Target: an ACT domain-containing protein from Methylococcales.

Target sequence: MRLPIIITASSNDHLLNNIMQFFLTQKVHISNVTLHTASDATATLLLSVHITDIQQLESLLEKALHLTGIINATRKK

Starting antibody Fv, with heavy (HC) and light (LC) chains each numbered sequentially: VH: EVQLVQSGAEVKKPGESLKISCKGSGYNFSRYQVGWVRQMPGKGLEWMGFILPFVSFTNYAPSFQGQVTISADKSISTAYLQWSSLKASDTAMYYCARDTNKDWETALESWGQGTLVTVSS VL: DIQMTQSPSSLSASVGDRVTITCRASQSIDDDLAWYQQKPGKAPKLLIYAASTLQSGVPSRFSGSGSGTDFTLTISSLQPEDFATYYCQQYYGRYQTFGQGTKVEIK

Folding the sequences together gives this model.
């Protein structure tokens, strides 16, 4: 099951790399990553993740919300 | 103007190493995926994989995982495709392409001119 | 892995004809499908992405439709410059894949 994930965070390159490393250490396959930065010093990471268990996704997003620099972590509806 | 300029044609022997390049200009290189596509003579297009240079994230097609290395050097806006030991079956045209980077749309929008690699004894 | 099957593998048509090329995915890919045109000796050119979104600079005679597993590229009035091979590509799965191509020849 492919699920689109939206991560909004501070546009600090170090923080964005840390956020990406968090997702890379999880037991999920990431097929796509895009990055947009805005003039208000925020950034959006758009991830396509492939998982078999929706509970795994919800746990992953909850953990992501505790990362330094994270503003929001949600599934696209 | 977005441009992807690839390195020149290569004639190699089996067992030799090779690294071909794709230099991007006219855009923020590190923020867009660079994909690599193989086309063997007279055949169709094969997606090999891509890199997002900003975080050095790579995703390889299974048949190319472990067979090639995709990399990038952000400081010179250049992506690379590399073999440690070429085979005759690696003879093909190789294209790099930059994605659309429009939300989750990662279609291959801008293409390099191609690098012909010929591997023969 | 998601397999993309194009039909037909080749066709011949006259200038002015309506040409339809189909692409079938082995599983649902939503609308994560692109169409490319490749002329002999040239790099591919993006025509359509998101199944139906026309890329900037592409003539309006090209259109795309479909979602899920069945997709169509239509050329409403074939022009001499449309002689080319056309490929579909999915970017939904774990790994992206192209269809095998459809060669369009002008009669």
């Amino acid at each position: 099951m492919r699920l689109p994930i939206i991560i909004t965070a501070s546009s600090n390159d170090h923080l964005l790399n840390n956020i990406m490393q968090f997702f890379l250490t999880q037991k999920v396959h990431i097929s796509n990553v895009t990055l947009h930065t805005a003039s208000d010093a925020t950034a959006t990471l758009l991830l396509s993740v492939h998982i078999t268990d929706i509970q795994q996704l919800e746990s992953l997003l909850e953990k992501a919300l505790h990362l330094t620099g994270i503003i929001n972590a949600t599934r696209k509806k | 103007e977005v441009q992807l300029v690839q390195s020149g044609a290569e004639v190699k022997k089996p067992g030799e190493s090779l690294k071909i390049s794709c230099k991007g200009s006219g855009y923020n290189f590190s923020r867009y995926q660079v994909g690599w596509v193989r086309q063997m003579p007279g055949k169709g297009l094969e997606w090999m994989g891509f890199i997002l240079p900003f975080v050095s994230f790579t995703n390889y097609a299974p048949s190319f995982q472990g067979q090639v290395t995709i990399s990038a050097d952000k400081s010179i806006s250049t992506a690379y495709l590399q073999w440690s030991s070429l085979k005759a079956s690696d003879t093909a045209m190789y294209y790099c392409a930059r994605d659309t980077n429009k939300d989750w749309e990662t279609a291959l929008e801008s293409w390099g001119q191609g690098t012909l690699v010929t591997v023969s004894s | 892995d998601i397999q993309m099957t194009q039909s037909p593998s080749s066709l011949s048509a006259s200038v002015g004809d309506r040409v339809t090329i189909t692409c079938r995915a082995s599983q649902s890919i939503d609308d994560d499908l692109a169409w490319y045109q490749q002329k002999p000796g040239k790099a591919p050119k993006l025509l359509i992405y998101a199944a139906s979104t026309l890329q900037s600079g592409v003539p309006s005679r090209f259109s795309g439709s479909g979602s899920g597993t069945d997709f169509t590229l239509t050329i409403s009035s074939l022009q001499p410059e449309d002689f080319a091979t056309y490929y579909c590509q999915q970017y939904y799965g774990r790994y992206q894949t192209f269809g095998q191509g459809t060669k369009v020849e002008i009669k």

All structures and changes in binding described here are computed predictions, not measurements.

## Candidate 1

HC W104, in CDR-H3, packs against target P4, I6, L46 and K76 and hydrogen-bonds to the L47 backbone, while LC Y91 grazes target N32. What does HC W104F/LC Y91H do?

Result: Predicted affinity rises, and this becomes the parent. HC F104 lies against target P4, L46, L47 and K76, LC H91 grazes target R2, and HC D103 gains a hydrogen bond to target H36. A smaller ring may suit this largely nonpolar patch, though either substitution could be responsible.

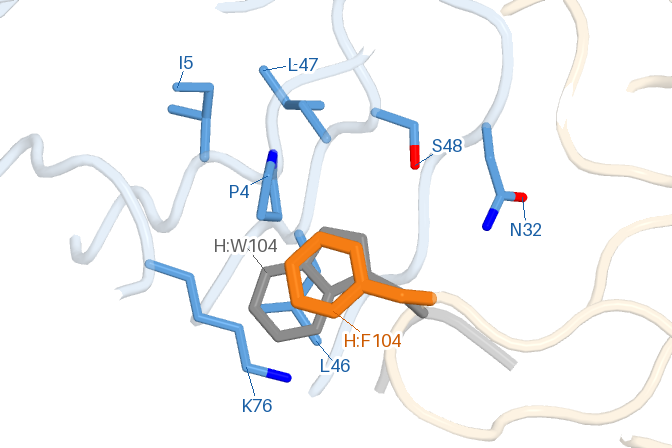
HC W104F near target P4, L46, L47 and K76, with the old side chain gray, the new one orange and target residues blue. Here and below, any dashes link polar atoms that lie close in one sampled model; a bond that most other predictions lack is treated as absent in the text.

## Candidate 2

HC F57, in CDR-H2, covers target M20, L24, I30 and V33. HC N101 skims target T34 to H36, and LC Y92 rests on target R2. How does HC F57Y/HC N101R/LC Y92L fare?

Result: The predicted loss is large. The complex cannot be modelled reliably, so contacts offer no explanation.

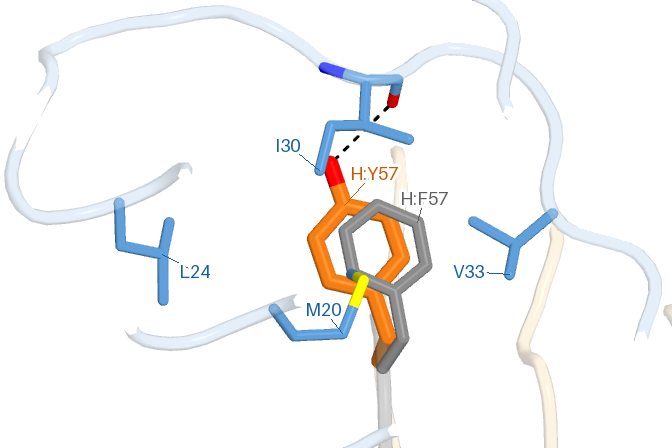
HC F57Y with target M20, L24, I30 and V33.

## Candidate 3

HC N101 and LC H91 make only glancing contacts, while HC F104 occupies the patch around target P4 and L46. What follows from HC N101S/HC F104Y/LC H91R?

Result: Predicted affinity falls sharply. HC S101 meets target T34 and LC R91 brushes target R2 and N32, but HC Y104 packs only on target L46. The hydroxyl may fit poorly there, and a positive charge near target R2 may add to the cost.

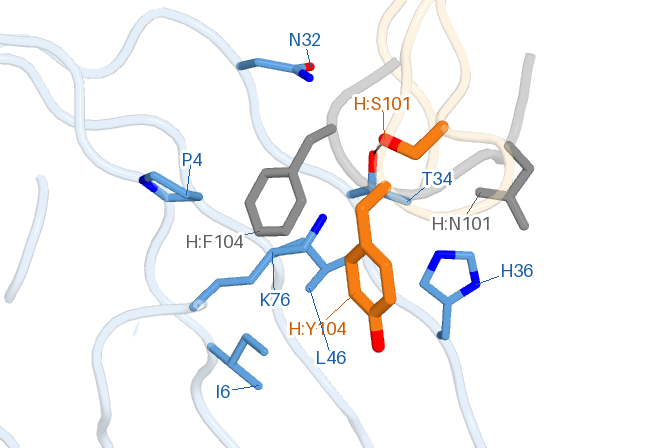
HC F104Y/HC N101S near target P4, T34, H36 and L46.

## Candidate 4

HC F57 spans a nonpolar patch between the target's helix and strand, and HC K102 brushes target T34. What happens with HC F57Y/HC K102E?

Result: The pair is predicted to destabilize the complex greatly. HC E102 remains peripheral. HC Y57 hydrogen-bonds to the target I30 backbone but loses M20 and V33, and HC Q33 and HC N59 each lose a hydrogen bond. Satisfying the hydroxyl may pull the ring off its patch.

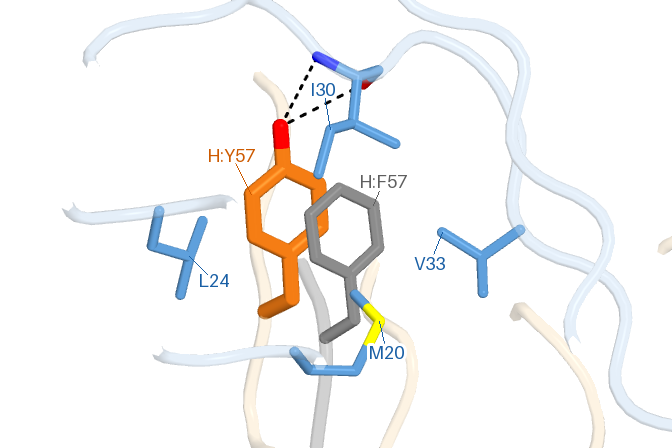
HC F57Y beside target M20, L24, I30 and V33.

## Candidate 5

HC T106 lightly touches target N32, and LC G93, in CDR-L3, skims target S31 and H50. What is the effect of HC T106V/LC G93F?

Result: A large predicted loss follows, with no trustworthy model of the complex. A ring in place of glycine could crowd the loop, but this is conjecture.

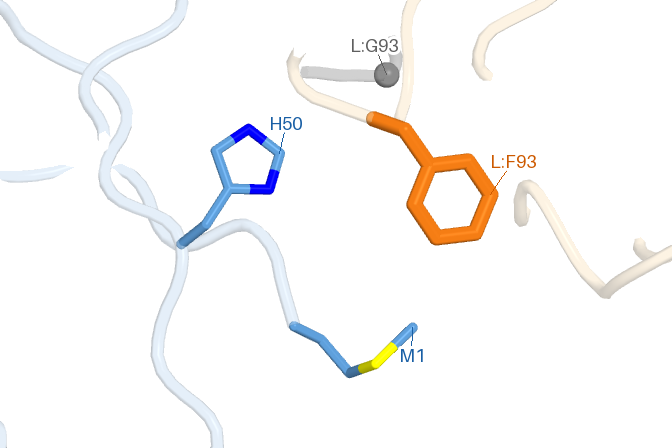
LC G93F with target M1 and H50.

## Candidate 6

HC F50 packs against target S31, and HC K102 sits at the edge of target T34. How does HC F50P/HC K102M compare with the parent?

Result: Predicted affinity drops steeply. Neither new residue keeps a steady contact, and hydrogen bonds to target S31, N32 and H36 disappear despite new contacts from CDR-H1. Proline may remove support for the target strand or distort the binder's own backbone.

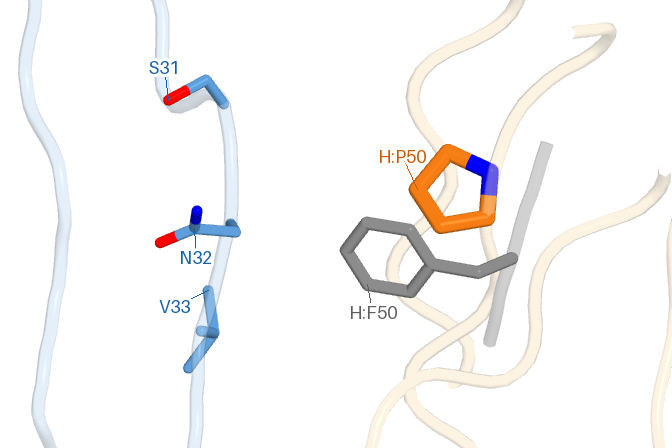
HC F50P near target S31, N32 and V33.

## Candidate 7

HC F50 rests on target S31, while LC D32, in CDR-L1, forms a salt bridge with target R2. What does HC F50D/LC D32Y bring?

Result: It brings a large predicted loss. LC Y32 packs on target R2 without pairing its charge, and HC D50 has no steady contact. The same hydrogen bonds vanish as in candidate 6, suggesting that the HC F50 ring helps position its neighbours.

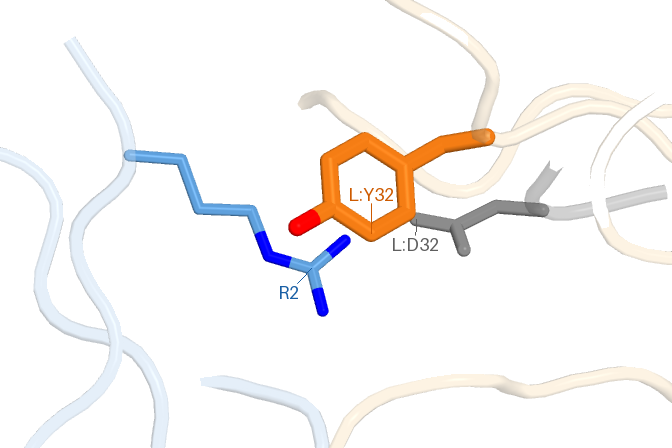
LC D32Y beside target R2.

## Candidate 8

HC F104 contacts target P4, L46, L47 and K76, and LC Y92 lies against target R2. What comes of HC F104V/LC Y92E?

Result: The complex is predicted to be much less stable, although LC E92 adds a salt bridge to target R2. HC V104 no longer reaches target L47, and HC D103 loses target H36 and L46. Valine may be too small to seat this loop.

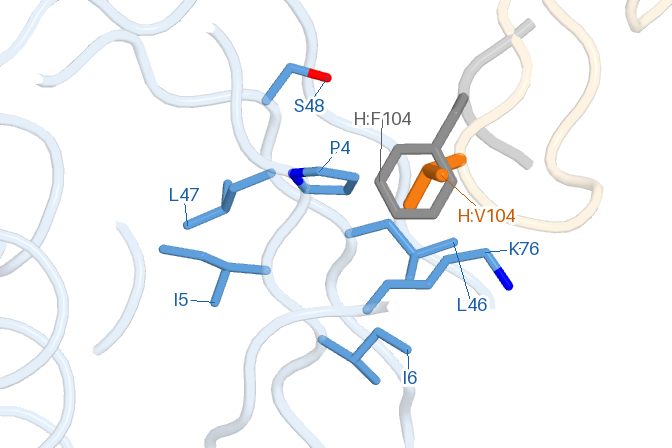
HC F104V near target P4, L46, L47 and K76.

## Candidate 9

HC R31, in CDR-H1, grazes target L35 and T37. HC F54 packs on target D13, L16 and L35, and HC E105 brushes target N32. How does HC R31Y/HC F54Y/HC E105D perform?

Result: There is a predicted gain, making this the parent. HC Y31 packs on target L35 and T37, HC Y54 keeps the old ring's partners, and HC D105 has no steady contact. Fuller coverage of target L35 plausibly helps, though no substitution is tested alone.

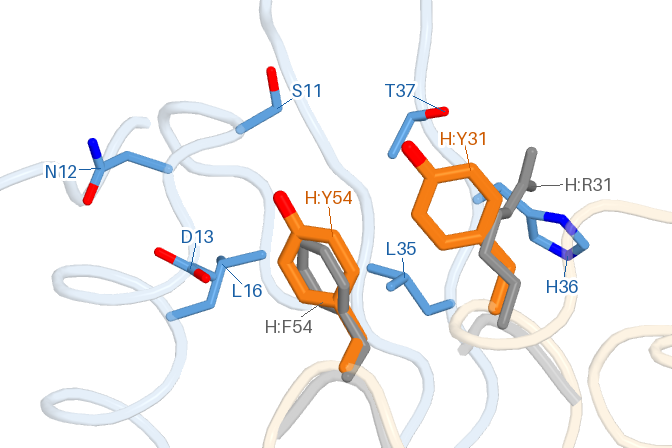
HC F54Y/HC R31Y near target D13, L16, L35 and T37.

## Candidate 10

HC F57 covers the patch around target M20, HC D99 has no steady partner, and HC N101 hydrogen-bonds to the target L35 backbone. What does HC F57V/HC D99K/HC N101R change?

Result: Predicted affinity falls a long way. HC K99 and HC R101 hydrogen-bond to target T34 and H36, respectively, but HC V57 retains only target M20. The new polar contacts apparently cannot replace the lost nonpolar packing.

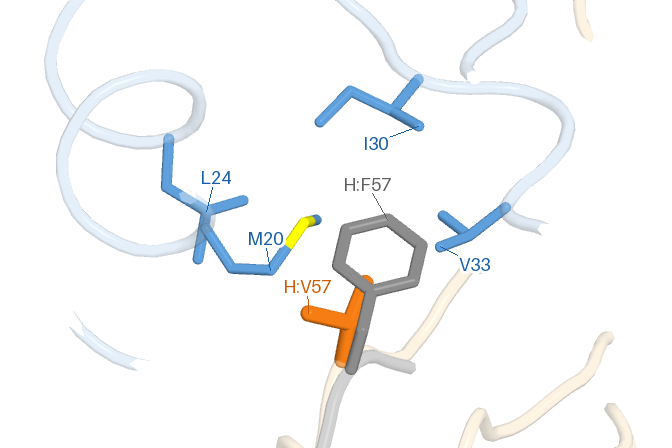
HC F57V with target M20, L24, I30 and V33.

## Candidate 11

HC Q33 hydrogen-bonds to target N32 and the V33 backbone, and HC T106 also bonds to target N32. What happens with HC Q33N/HC T106P?

Result: The pair is predicted to stabilize the complex and is carried forward as the parent. HC N33 keeps both bonds, HC P106 packs on target N32, and HC F50 now reaches target V33, though HC D103 loses a backbone bond to target T34. The shorter amide may allow a closer fit, and proline may stiffen CDR-H3.

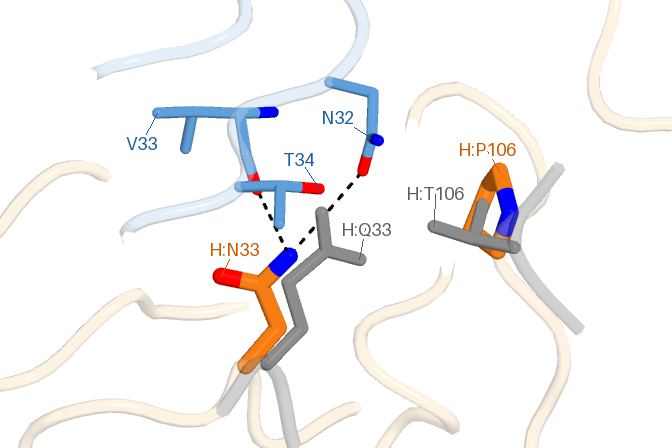
HC Q33N/HC T106P beside target N32, V33 and T34.

## Candidate 12

HC L52 packs on target V33, while HC D103 hydrogen-bonds to target H36 and touches L46. How does HC L52G/HC D103N fare?

Result: The predicted loss is large. Neither new residue holds a steady contact, and HC F50 also leaves target V33. Glycine probably opens a gap over that valine, and the neutral amide may be a poorer partner for target H36.

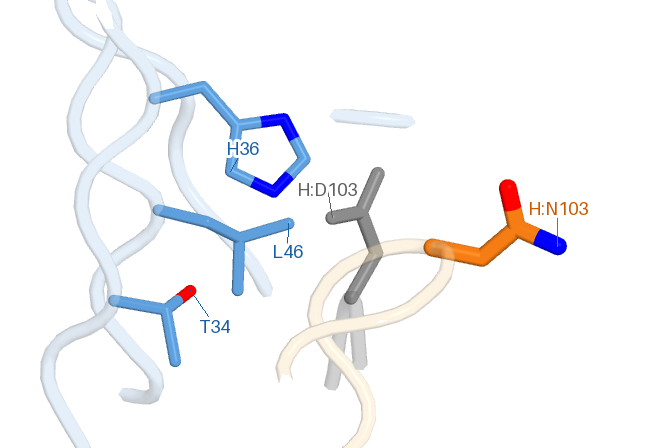
HC D103N near target T34, H36 and L46.

## Candidate 13

HC F57 lies across target M20, L24, I30 and V33, and LC Y95 packs on target H29. What follows from HC F57M/LC Y95F?

Result: Predicted affinity declines sharply. HC M57 misses target L24, LC F95 only grazes target H29, and hydrogen bonds to target N17 and H36 are lost. Flexible methionine may fill the patch less well than a flat ring.

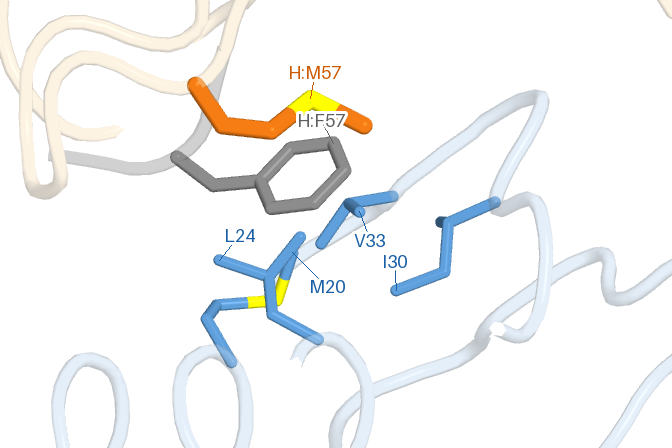
HC F57M with target M20, L24, I30 and V33.

## Candidate 14

HC D103 contacts target H36 and L46, and LC Y92 rests on target R2. What is the effect of HC D103H/LC Y92Q?

Result: Predicted affinity is essentially unchanged, and the parent stays. HC H103 hydrogen-bonds to target N32, T34 and S48 and packs across the strands, while LC Q92 bonds to target R2. However, HC F50, HC F104 and HC P106 each lose packing, which may cancel those additions.

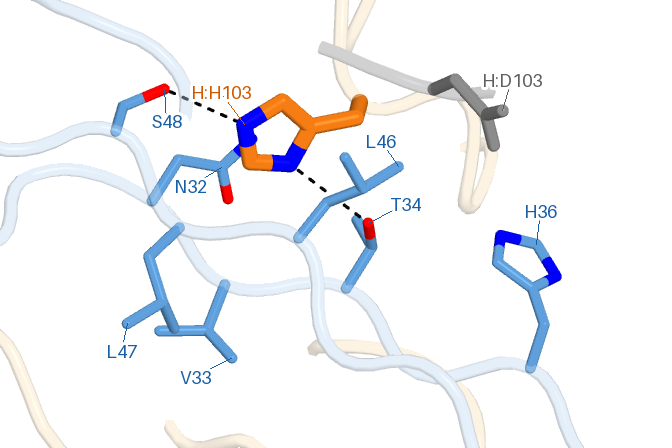
HC D103H among target N32, T34, H36, L46 and S48.

## Candidate 15

In the current parent, HC Y54 hydrogen-bonds to the target S11 backbone, HC P106 packs on target N32, and LC Y95 lies against target H29. What does HC Y54F/HC P106Q/LC Y95F do?

Result: It is predicted to destabilize the complex. All three positions keep their packing, and HC Q106 adds a hydrogen bond to target N32, but bonds to target S11 and N17 disappear. Losing the hydroxyls or proline's rigidity could account for this.

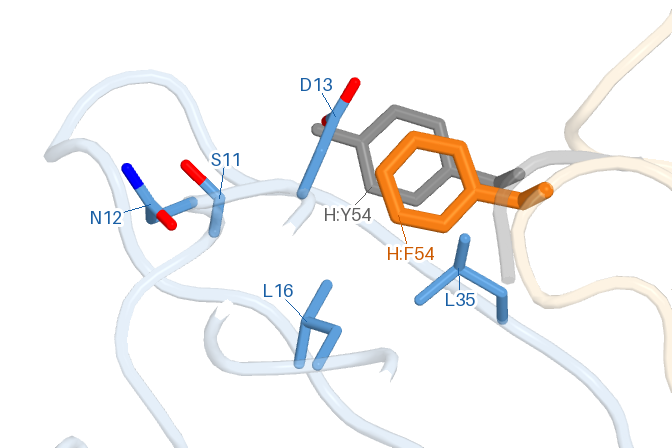
HC Y54F near target S11, D13, L16 and L35.

## Candidate 16

HC Y31 packs on target L35 and T37, HC F50 on target S31 to V33, and LC Y95 on target H29. How does HC Y31W/HC F50S/LC Y95L compare?

Result: Predicted affinity falls steeply, and the binder's placement is too uncertain to read contacts. The loss is consistent with the other replacements of HC F50, but cannot be assigned to that position.

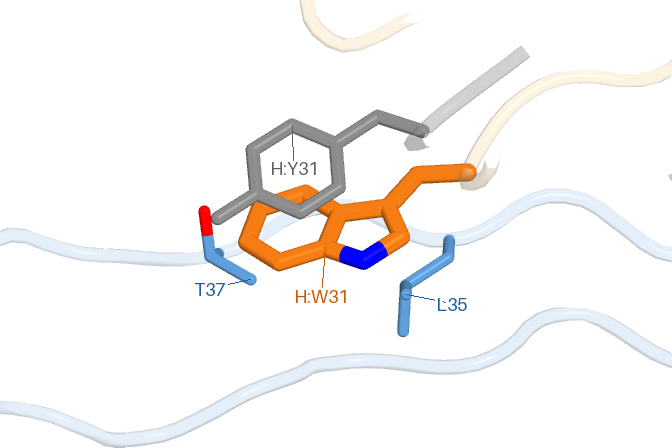
HC Y31W with target L35 and T37.

## What the predictions favor

Candidate 11 is the best overall, with a confidently modelled interface and a large predicted gain over the start. It carries HC R31Y/Q33N/F54Y/W104F/E105D/T106P and LC Y91H.

Final sequence: VH: EVQLVQSGAEVKKPGESLKISCKGSGYNFSYYNVGWVRQMPGKGLEWMGFILPYVSFTNYAPSFQGQVTISADKSISTAYLQWSSLKASDTAMYYCARDTNKDFDPALESWGQGTLVTVSS VL: DIQMTQSPSSLSASVGDRVTITCRASQSIDDDLAWYQQKPGKAPKLLIYAASTLQSGVPSRFSGSGSGTDFTLTISSLQPEDFATYYCQQHYGRYQTFGQGTKVEIK

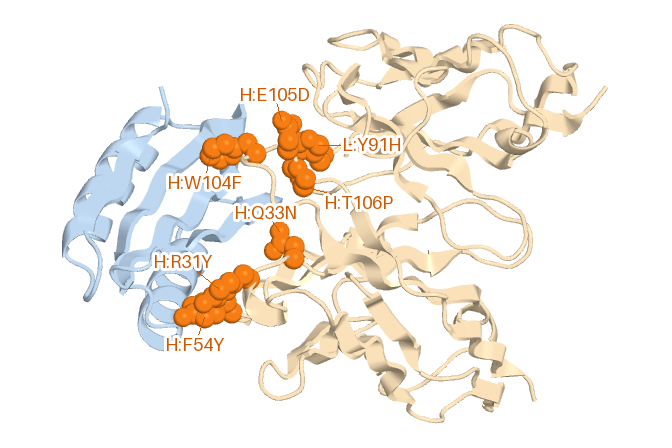
The final complex, with the target pale blue, the binder pale orange and side chains that differ from the start as orange spheres.

Because substitutions always come in groups, preferences at single positions are inferences. The predictions favor aromatic coverage of the target's nonpolar patches: HC F57 over target M20, L24, I30 and V33, HC F104 over target P4 and L46, and HC Y31 and HC Y54 around target L35. HC F50 and HC L52 cover the target strand at V33.

Polar partners complete the interface. HC N33 and HC N59 hydrogen-bond along that strand, with HC P106 packed against target N32. LC D32 pairs with target R2, and HC framework K74 with target D13. LC R94 and LC Y95 rest on target H29. HC D103 bonds to target H36, though histidine at HC 103 appears tolerated alongside LC Y92Q.

The predictions argue against replacing the rings at HC 50 and HC 57, placing tyrosine or valine at HC 104, stripping the side chain from HC 52, or giving up nonpolar packing for an extra hydrogen bond or salt bridge.